A proline in a surface loop is the landmark of this site, with three aromatic heavy-chain side chains and a light-chain proline gathered around it. The target is a MarR-family DNA-binding transcriptional regulator from Ferrimonas, and the binder is an antibody Fv. Every structure and binding outcome described here comes from computational prediction rather than measurement.

Target sequence: MALERHITRRWRELPQDAGMALSYGEYDYLQTLAELGSVRLSDLALEMRVSKPTASSMVKRLQAKGLLQRNACPEDGRASLLSLSESGRTLLNRDGETYARFVGELLAGLTEPEHQQLATLLQRMVQQSQSGQR

Starting antibody: VH: EVQLVESGGGLVKPGGSLKLSCTASGFTFSDYDMSWVRQTPEKRLEWVAFITNKKGKTYYPDTVKGRFTISRDNAENTLYLQMSSLKSEDTAIYYCARHSDNTLDYWGLGTTLTVSS VL: DIQMTQSPSSLSASLGGRVTITCKASQDIDDELAWYQHKPGKGPRLLIHYADTLHPGIPSRFSGSGSGRDYSFSISNLEPEDVATYYCLQFYGPPSFGAGTKLELK

Structure prediction before any mutation:
């Protein structure tokens, strides 16, 4: 059994199994906004590497759930700056703790040096993947 | 309890400079966009500066652009307004205010700037 | 820029009465309007946002309505603590305020 396929399937099922409020996709968008701060939809779409229509669709869903806040861009009254609402931050933090415990369970058989080594190796793999894009 | 406390107001001659501060408590300051709003002696409210929460992008109306600089220190929970080339028209009570969902949901008590010969 | 025309500039009413204040925007602002109460020596207090939504902790005797360009704010069962100046604020574009309405009690 491929370890990667097992982890990926479990990761996507975790929100429902743990009674989490956010789907994996919703969590990923909120986490990205938490890192970027207040930005335009086009900036969010660029960071997520999706089309603007795809990002717009998810943003509308998150807004309907009350998880985002919007402030008009003072330079251009038709543009909006998006960020997390207080509710969005609360749910992100709560569900993030559940994902952190899941990762901890995956790593339970490893020593602390092995955790650090794995984190370093994963960072290098991510960097390699990003440098190959285009 | 959300609190915003402005300071640094005073009397300044035309052409002078002054820096206002606003200390935030009771919430995660780095999660919120912030503004300065002033109230003129005629009791009109005017927006004067806006700054985003993390990247610190700034925006100003034409009336103060080039003279005022908004900044923030998220580690110190503090918002600033550096004002230069002050005019008598800049006489006002200056409030810092927190943005939430296209509104200013919490404001400070204000600090008074008087620009007079 | 979006201009907000607030009226009246002042009004006087009796305890227990009802007052209505209006704001007209120079363009459609899609309900992106808030109402504030301001007393001397204090910061403005958010009462209503999105034209008609009470901010948490605000008494239901305050209300808002309207759409498009035309918005109204009402206080019923007036109390002495309602003596203040009231402002509308639009957030559809760069923030701009109405000129204010000073409320006094007879």
């Amino acid at each position: 059994m491929a370890l990667e396929r097992h982890i990926t399937r479990r990761w996507r099922e975790l929100p429902q199994d743990a009674g989490m409020a956010l789907s994996y996709g919703e969590y990923d968008y909120l986490q990205t906004l938490a890192e970027l701060g207040s930005v335009r939809l086009s900036d969010l779409a660029l960071e997520m590497r999706v089309s603007k229509p795809t990002a717009s669709s998810m943003v509308k869903r998150l807004q309907a759930k009350g998880l985002l806040q919007r402030n008009a861009c003072p330079e251009d009254g038709r543009a909006s700056l998006l960020s997390l609402s207080e509710s969005g931050r609360t749910l992100l933090n709560r569900d993030g703790e559940t994902y952190a415990r899941f990762v901890g369970e995956l790593l339970a058989g490893l020593t602390e040096p092995e955790h650090q080594q794995l984190a370093t190796l994963l960072q290098r793999m991510v960097q390699q993947s990003q440098s190959g894009q285009r | 309890e959300v609190q915003l406390v402005e300071s640094g107001g005073g009397l300044v001659k035309p052409g002078g400079s002054l820096k206002l501060s606003c200390t935030a408590s009771g919430f995660t300051f780095s999660d919120y966009d912030m503004s300065w709003v002033r109230q003129t002696p005629e009791k009109r409210l005017e927006w004067v500066a806006f700054i985003t929460n993390k990247k610190g992008k700034t925006y100003y109306p034409d009336t103060v652009k080039g003279r005022f600089t908004i900044s923030r220190d998220n580690a110190e929970n503090t918002l600033y307004l550096q004002m230069s080339s002050l005019k008598s028209e800049d006489t006002a009570i200056y409030y810092c205010a927190r943005h939430s969902d296209n509104t200013l949901d919490y404001w400070g008590l204000g600090t008074t700037l008087t620009v007079s010969s | 820029d979006i201009q907000m025309t607030q009226s009246p500039s002042s009004l006087s009413a009796s305890l227990g009465g009802r007052v209505t204040i209006t704001c007209k925007a120079s363009q459609d602002i899609d309900d992106e309007l808030a109402w504030y109460q301001h007393k001397p020596g204090k910061g403005p207090r958010l009462l209503i946002h999105y034209a008609d939504t009470l901010h948490p902790g605000i008494p239901s005797r305050f209300s808002g309505s309207g759409s498009g360009r035309d918005y109204s704010f009402s206080i019923s069962n007036l109390e002495p603590e309602d003596v203040a100046t009231y402002y509308c604020l639009q957030f559809y574009g760069p923030p701009s305020f109405g000129a204010g309405t000073k409320l006094e009690l007879k």

Numbering runs sequentially along each chain and follows no antibody convention. The landmark is target P74, touched by heavy-chain W47, F50 and Y59 and light-chain P94. The starting antibody is our first parent sequence.

## Mutant 1

Problem: Good or bad for binding: heavy-chain N53S with light-chain Y92S?

Solution: Very bad, by prediction. In the parent sequence, N53 in CDR-H2 lies against target G37 and hydrogen-bonds to the backbone of target S38, while Y92 in CDR-L3 only grazes target A72 and G77. Serine may be too short to keep that bond, but the mutant cannot be placed reliably, and either substitution could be responsible. The parent sequence stays.

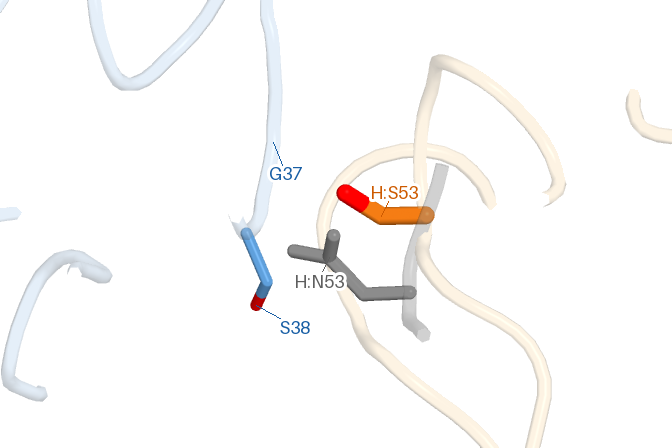
Heavy-chain N53S beside target G37 and S38, with the old side chain gray, the new one orange and target residues blue. Throughout, dashed lines are the polar contacts of just the one model drawn; the text goes by what most predictions agree on, which may be fewer bonds.

## Mutant 2

Problem: Classify the effect of heavy-chain H99L with light-chain E32F on binding as increased, decreased or unchanged.

Solution: Predicted binding is greatly decreased. H99 in CDR-H3 rests on target N71, and E32 in CDR-L1 forms a salt bridge with target R70. Hydrophobic replacements probably suit these polar partners poorly, though no trustworthy pose emerges to show it. We keep neither.

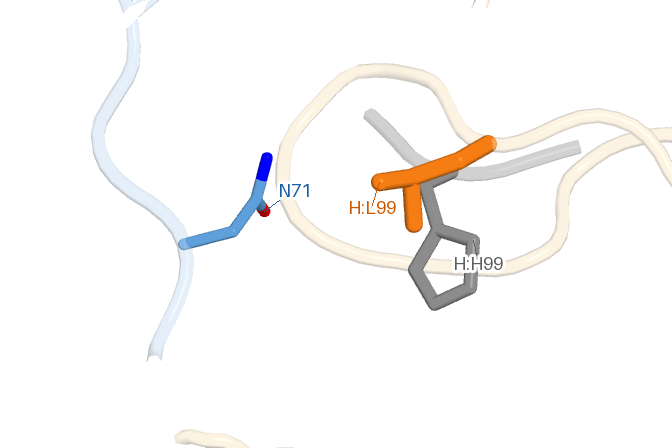
Heavy-chain H99L beside target N71.

## Mutant 3

Problem: Would you expect heavy-chain T52N/K55L with light-chain E32F to destabilise the complex?

Solution: Yes, the modelled complex is strongly destabilised. In the parent sequence, CDR-H2 residues T52 and K55 touch target S38 and V39 respectively. The mutant's contacts are uncertain, but phenylalanine cannot form the salt bridge to target R70, which is one plausible cost. All three substitutions are dropped.

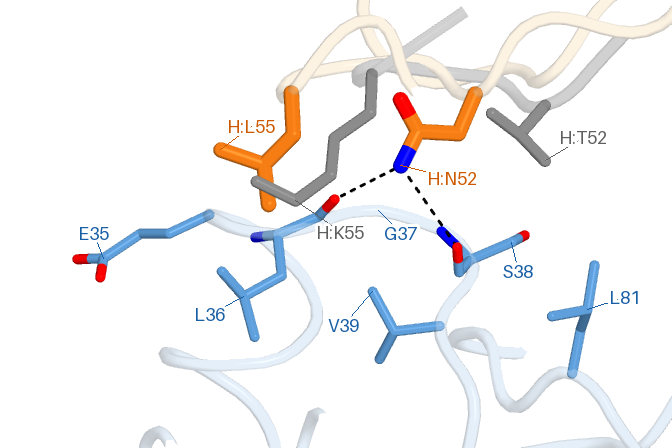
Heavy-chain T52N/K55L beside target E35 to V39 and L81.

## Mutant 4

Problem: Say we engineer D31N/F50Y/K55L into the heavy chain. Gain, loss or no real change in binding?

Solution: A predicted gain. In CDR-H1, N31 trades a salt bridge with target R89 for a hydrogen bond, and neighbouring Y32 gains a hydrogen bond to target E86. Removing a negative charge may ease the approach to that glutamate. In CDR-H2, Y50 sits against target P74 and L81 as phenylalanine does, while L55 only brushes target L36 and V39.

Heavy-chain D33 and H99 lose their contacts with target N71, and heavy-chain D101 stops packing against target Q69. No substitution can take sole credit, and all three enter the parent sequence.

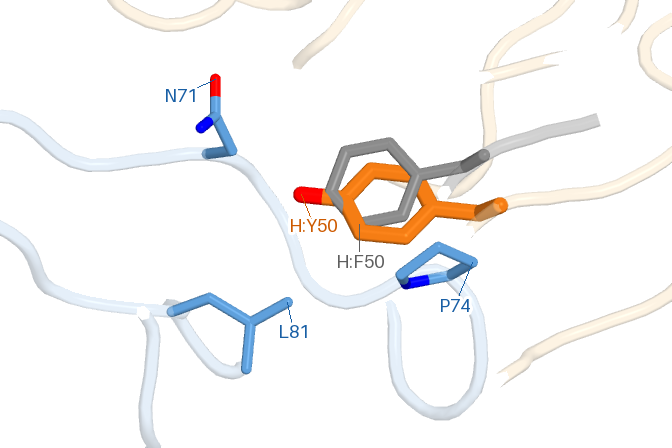
Heavy-chain F50Y beside target N71, P74 and L81.

## Mutant 5

Problem: Is heavy-chain Y50F/L55A good or bad for binding?

Solution: Bad, the prediction says. F50 still meets target P74 and L81, and heavy-chain D33 regains its bond to target N71, but A55 loses leucine's light touch on target L36 and V39. The missing hydroxyl, the shorter side chain or both may matter. The parent sequence keeps Y50 and L55.

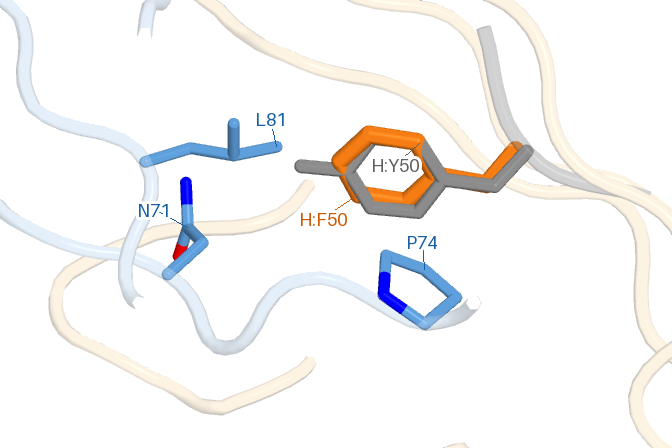
Heavy-chain Y50F beside target N71, P74 and L81.

## Mutant 6

Problem: With light-chain F91V, is binding increased, decreased or unchanged?

Solution: Computed binding is increased. This CDR-L3 position only skims target A72 with either side chain, so the contacts do not explain the gain. Perhaps a smaller residue lets the nearby loops settle better. V91 is carried forward.

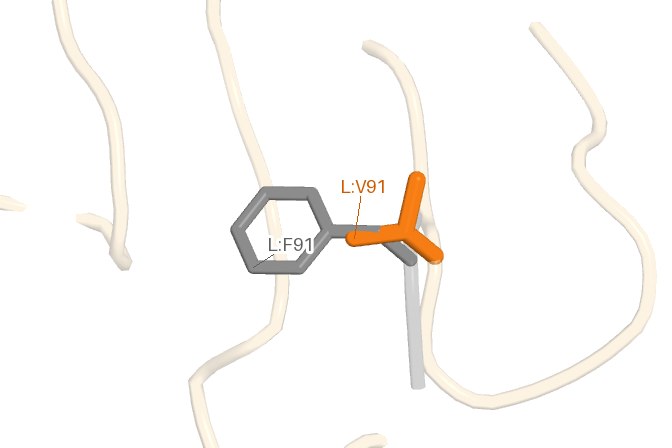
Light-chain F91V, with no target residue near enough to draw.

## Mutant 7

Problem: Should we expect heavy-chain D33Q with light-chain E32P to destabilise the complex?

Solution: Yes, severe destabilisation is predicted. D33 in CDR-H1 hydrogen-bonds to target S38, and the longer glutamine may fit that spacing poorly. Proline removes the charge paired with target R70 and could distort CDR-L1. Without a dependable pose these remain inferences, and the parent sequence stands.

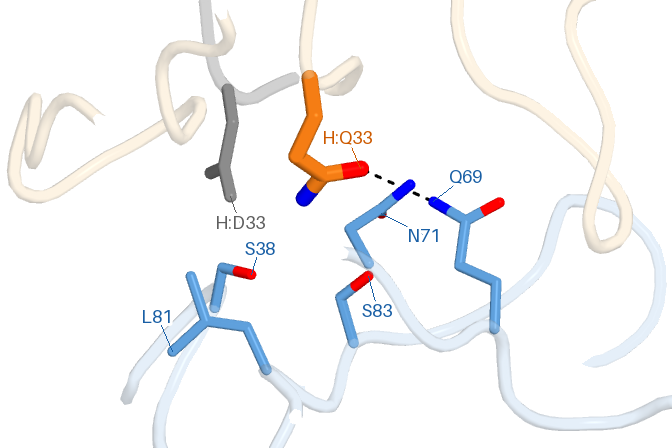
Heavy-chain D33Q among target residues including S38, Q69 and N71.

## Mutant 8

Problem: Suppose we introduce heavy-chain N102R. Gain, loss or no real change?

Solution: A loss in predicted binding. N102 in CDR-H3 uses its backbone to hydrogen-bond with target R70 and N71, while its side chain lies on target N71 and bonds to the backbone of target A72. Arginine keeps the first two bonds but loses those side-chain contacts and lies against target R70, where like charges probably repel. Heavy-chain D101 also shifts its hydrogen bonding from target Q69 to R70. We retain N102.

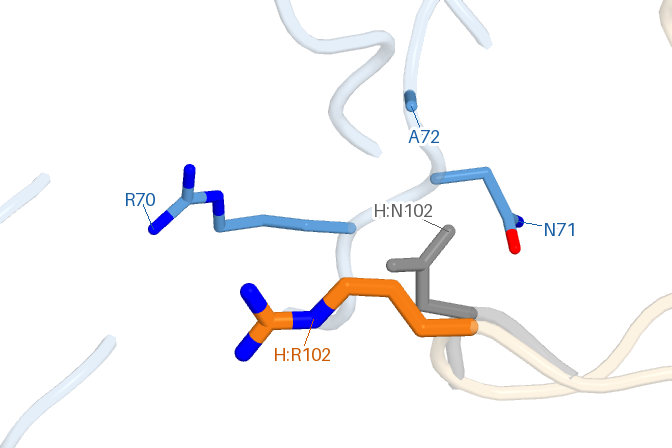
Heavy-chain N102R beside target R70, N71 and A72.

## Mutant 9

Problem: Good or bad for binding: heavy-chain Y32I/N102Y?

Solution: Very bad in the model. I32 loses the hydrogen bond to target E86. Y102 lies against target R70 and N71 but gives up the bonds to the backbone of R70 and A72. Heavy-chain N31 also loses a backbone bond to target R89. Closer packing of heavy-chain L55 on target L36 apparently cannot compensate, and we keep neither substitution.

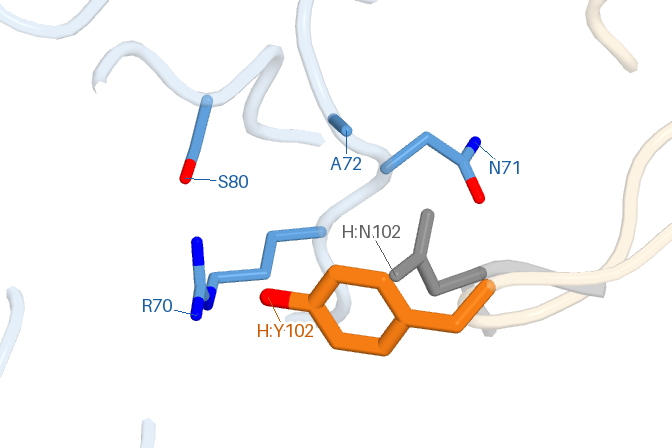
Heavy-chain N102Y beside target R70, N71, A72 and S80.

## Mutant 10

Problem: Classify binding after heavy-chain T52H/N53I as increased, decreased or unchanged.

Solution: Sharply decreased, by prediction. T52 and N53 lie against the target loop at G37 and S38. Histidine may crowd it, and isoleucine's side chain cannot hydrogen-bond to its backbone. The mutant finds no convincing placement, so the parent sequence remains.

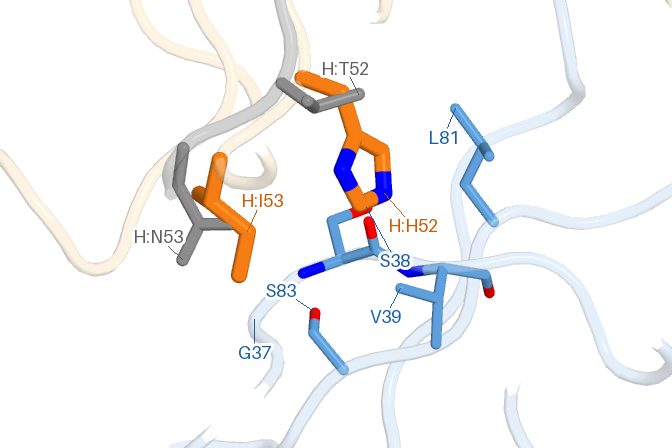
Heavy-chain T52H/N53I laid onto the parent sequence's pose, near target G37, S38 and V39.

## Mutant 11

Problem: Would heavy-chain N31L/Y59P destabilise the complex?

Solution: Yes, the computed complex is much less stable. L31 touches target E86 and R89, and its backbone bond moves from target R89 to Q69, while heavy-chain D101 loses its own bond there. In CDR-H2, P59 keeps target P74 and E75 but loses C73. Heavy-chain K57 also comes near the like charge of target R40. Together with new contacts from heavy-chain T28 and light-chain Y92, this suggests a shifted, poorer fit. Both substitutions are discarded.

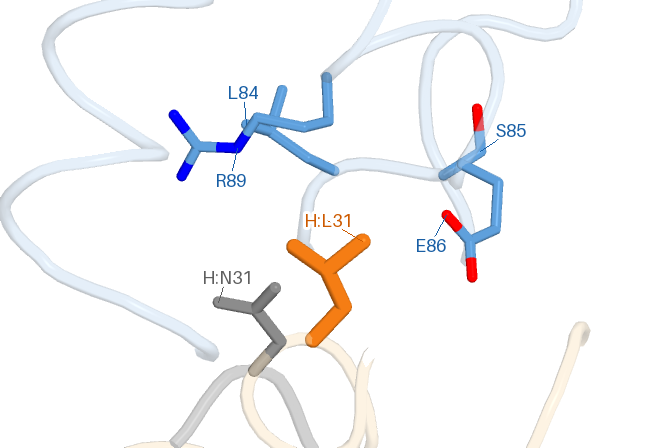
Heavy-chain N31L beside target L84, S85, E86 and R89.

## Mutant 12

Problem: Say we build in heavy-chain S100Y and light-chain V91L. Gain, loss or no real change?

Solution: A gain in modelled binding. S100 in CDR-H3 scarcely reaches target Q69 and N71, whereas tyrosine spreads over target Q69, S85 and E86 and hydrogen-bonds to the E86 backbone. Light-chain L91 still only grazes target A72, and heavy-chain N31 loses its backbone bond to target R89. The tyrosine's reach is a plausible explanation, but neither substitution is tested alone. Both join the parent sequence.

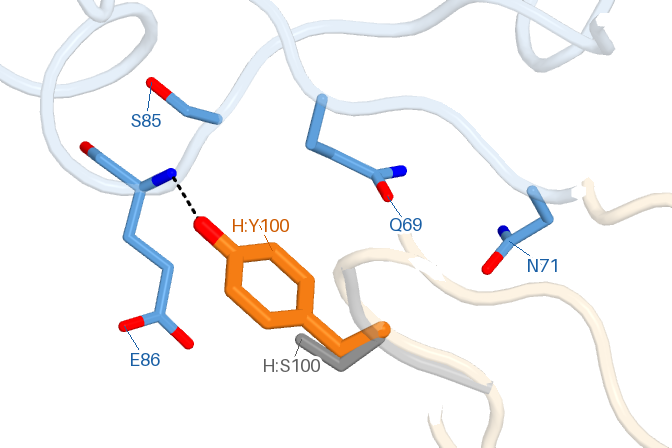
Heavy-chain S100Y beside target Q69, N71, S85 and E86.

## Mutant 13

Problem: Is heavy-chain N31D/N53Y/N102T good or bad for binding?

Solution: It is predicted to be very bad. In the parent sequence these asparagines hydrogen-bond to target R89, S38 and A72 respectively. Aspartate at 31 is compatible with the starting pose, so suspicion leans toward bulky Y53 and short, branched T102, though there is no reliable structure to check. None is kept.

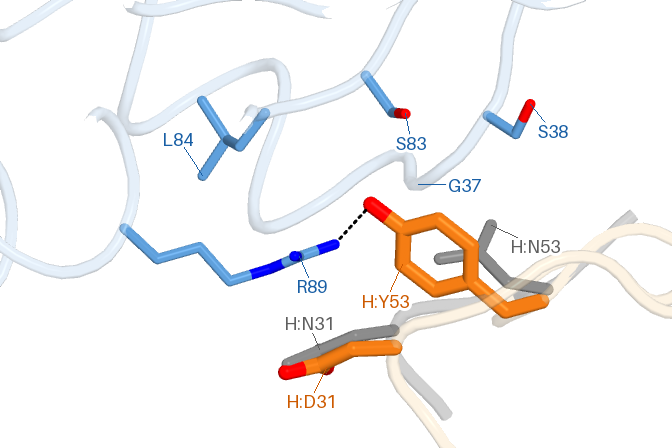
Heavy-chain N31D/N53Y near target G37, S38 and R89.

## Mutant 14

Problem: Is binding increased, decreased or unchanged by heavy-chain T52N/N53L with light-chain E32I?

Solution: Expected binding is greatly decreased. Leucine cannot supply the side-chain hydrogen bond to target S38, nor isoleucine the salt bridge to target R70, and N52 may alter the fit at S38. These changes could explain why no credible pose appears. The parent sequence is unchanged.

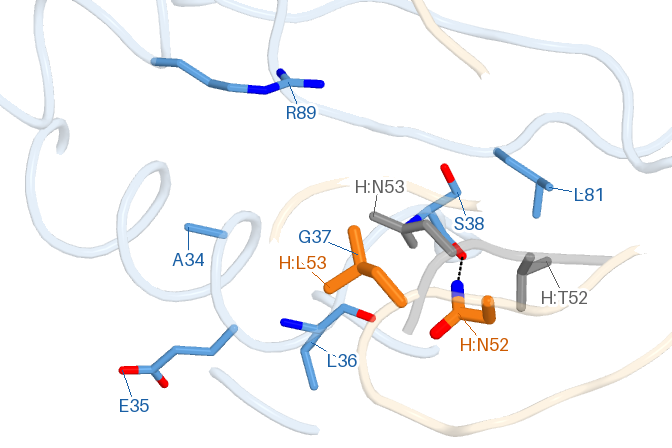
Heavy-chain T52N/N53L beside target A34 to S38, L81 and R89.

## What the target wants

The best design is mutant 12, predicted to bind far better than the start, with a confidently modelled interface. It carries heavy-chain D31N/F50Y/K55L/S100Y and light-chain F91L.

Final antibody: VH: EVQLVESGGGLVKPGGSLKLSCTASGFTFSNYDMSWVRQTPEKRLEWVAYITNKLGKTYYPDTVKGRFTISRDNAENTLYLQMSSLKSEDTAIYYCARHYDNTLDYWGLGTTLTVSS VL: DIQMTQSPSSLSASLGGRVTITCKASQDIDDELAWYQHKPGKGPRLLIHYADTLHPGIPSRFSGSGSGRDYSFSISNLEPEDVATYYCLQLYGPPSFGAGTKLELK

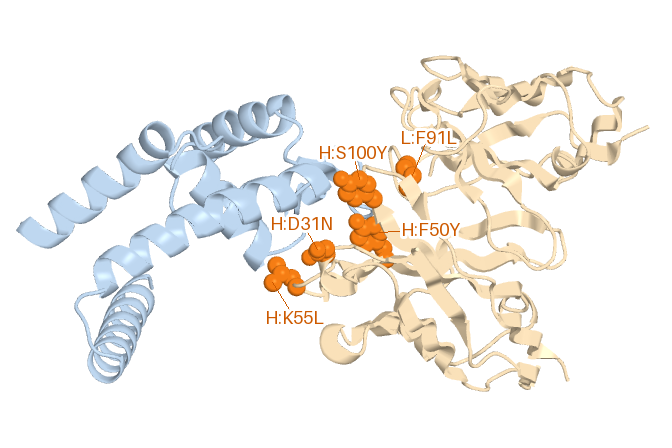
The final complex, with the target pale blue, the binder pale orange and side chains that differ from the start as orange spheres.

The predictions favour compact polar residues against the target's exposed backbone: heavy-chain N102 at target A72, and heavy-chain N53, supported by T52 and D33, at target S38. They also favour acidic light-chain E32 opposite target R70. Every mutant replacing heavy-chain N53 or light-chain E32 fares far worse, although always alongside other substitutions.

Aromatic heavy-chain W47, Y50 and Y59 surround target P74 in the favoured design. Along the target helix, heavy-chain Y32 and Y100 hydrogen-bond to E86, and neutral, polar heavy-chain N31 meets R89. Light-chain position 91 appears to prefer an aliphatic side chain to phenylalanine, despite little direct contact.

The predictions argue against a positive charge beside target R70, against bulky or hydrophobic replacements for the hydrogen-bonding asparagines and, more tentatively, against new prolines at contact positions.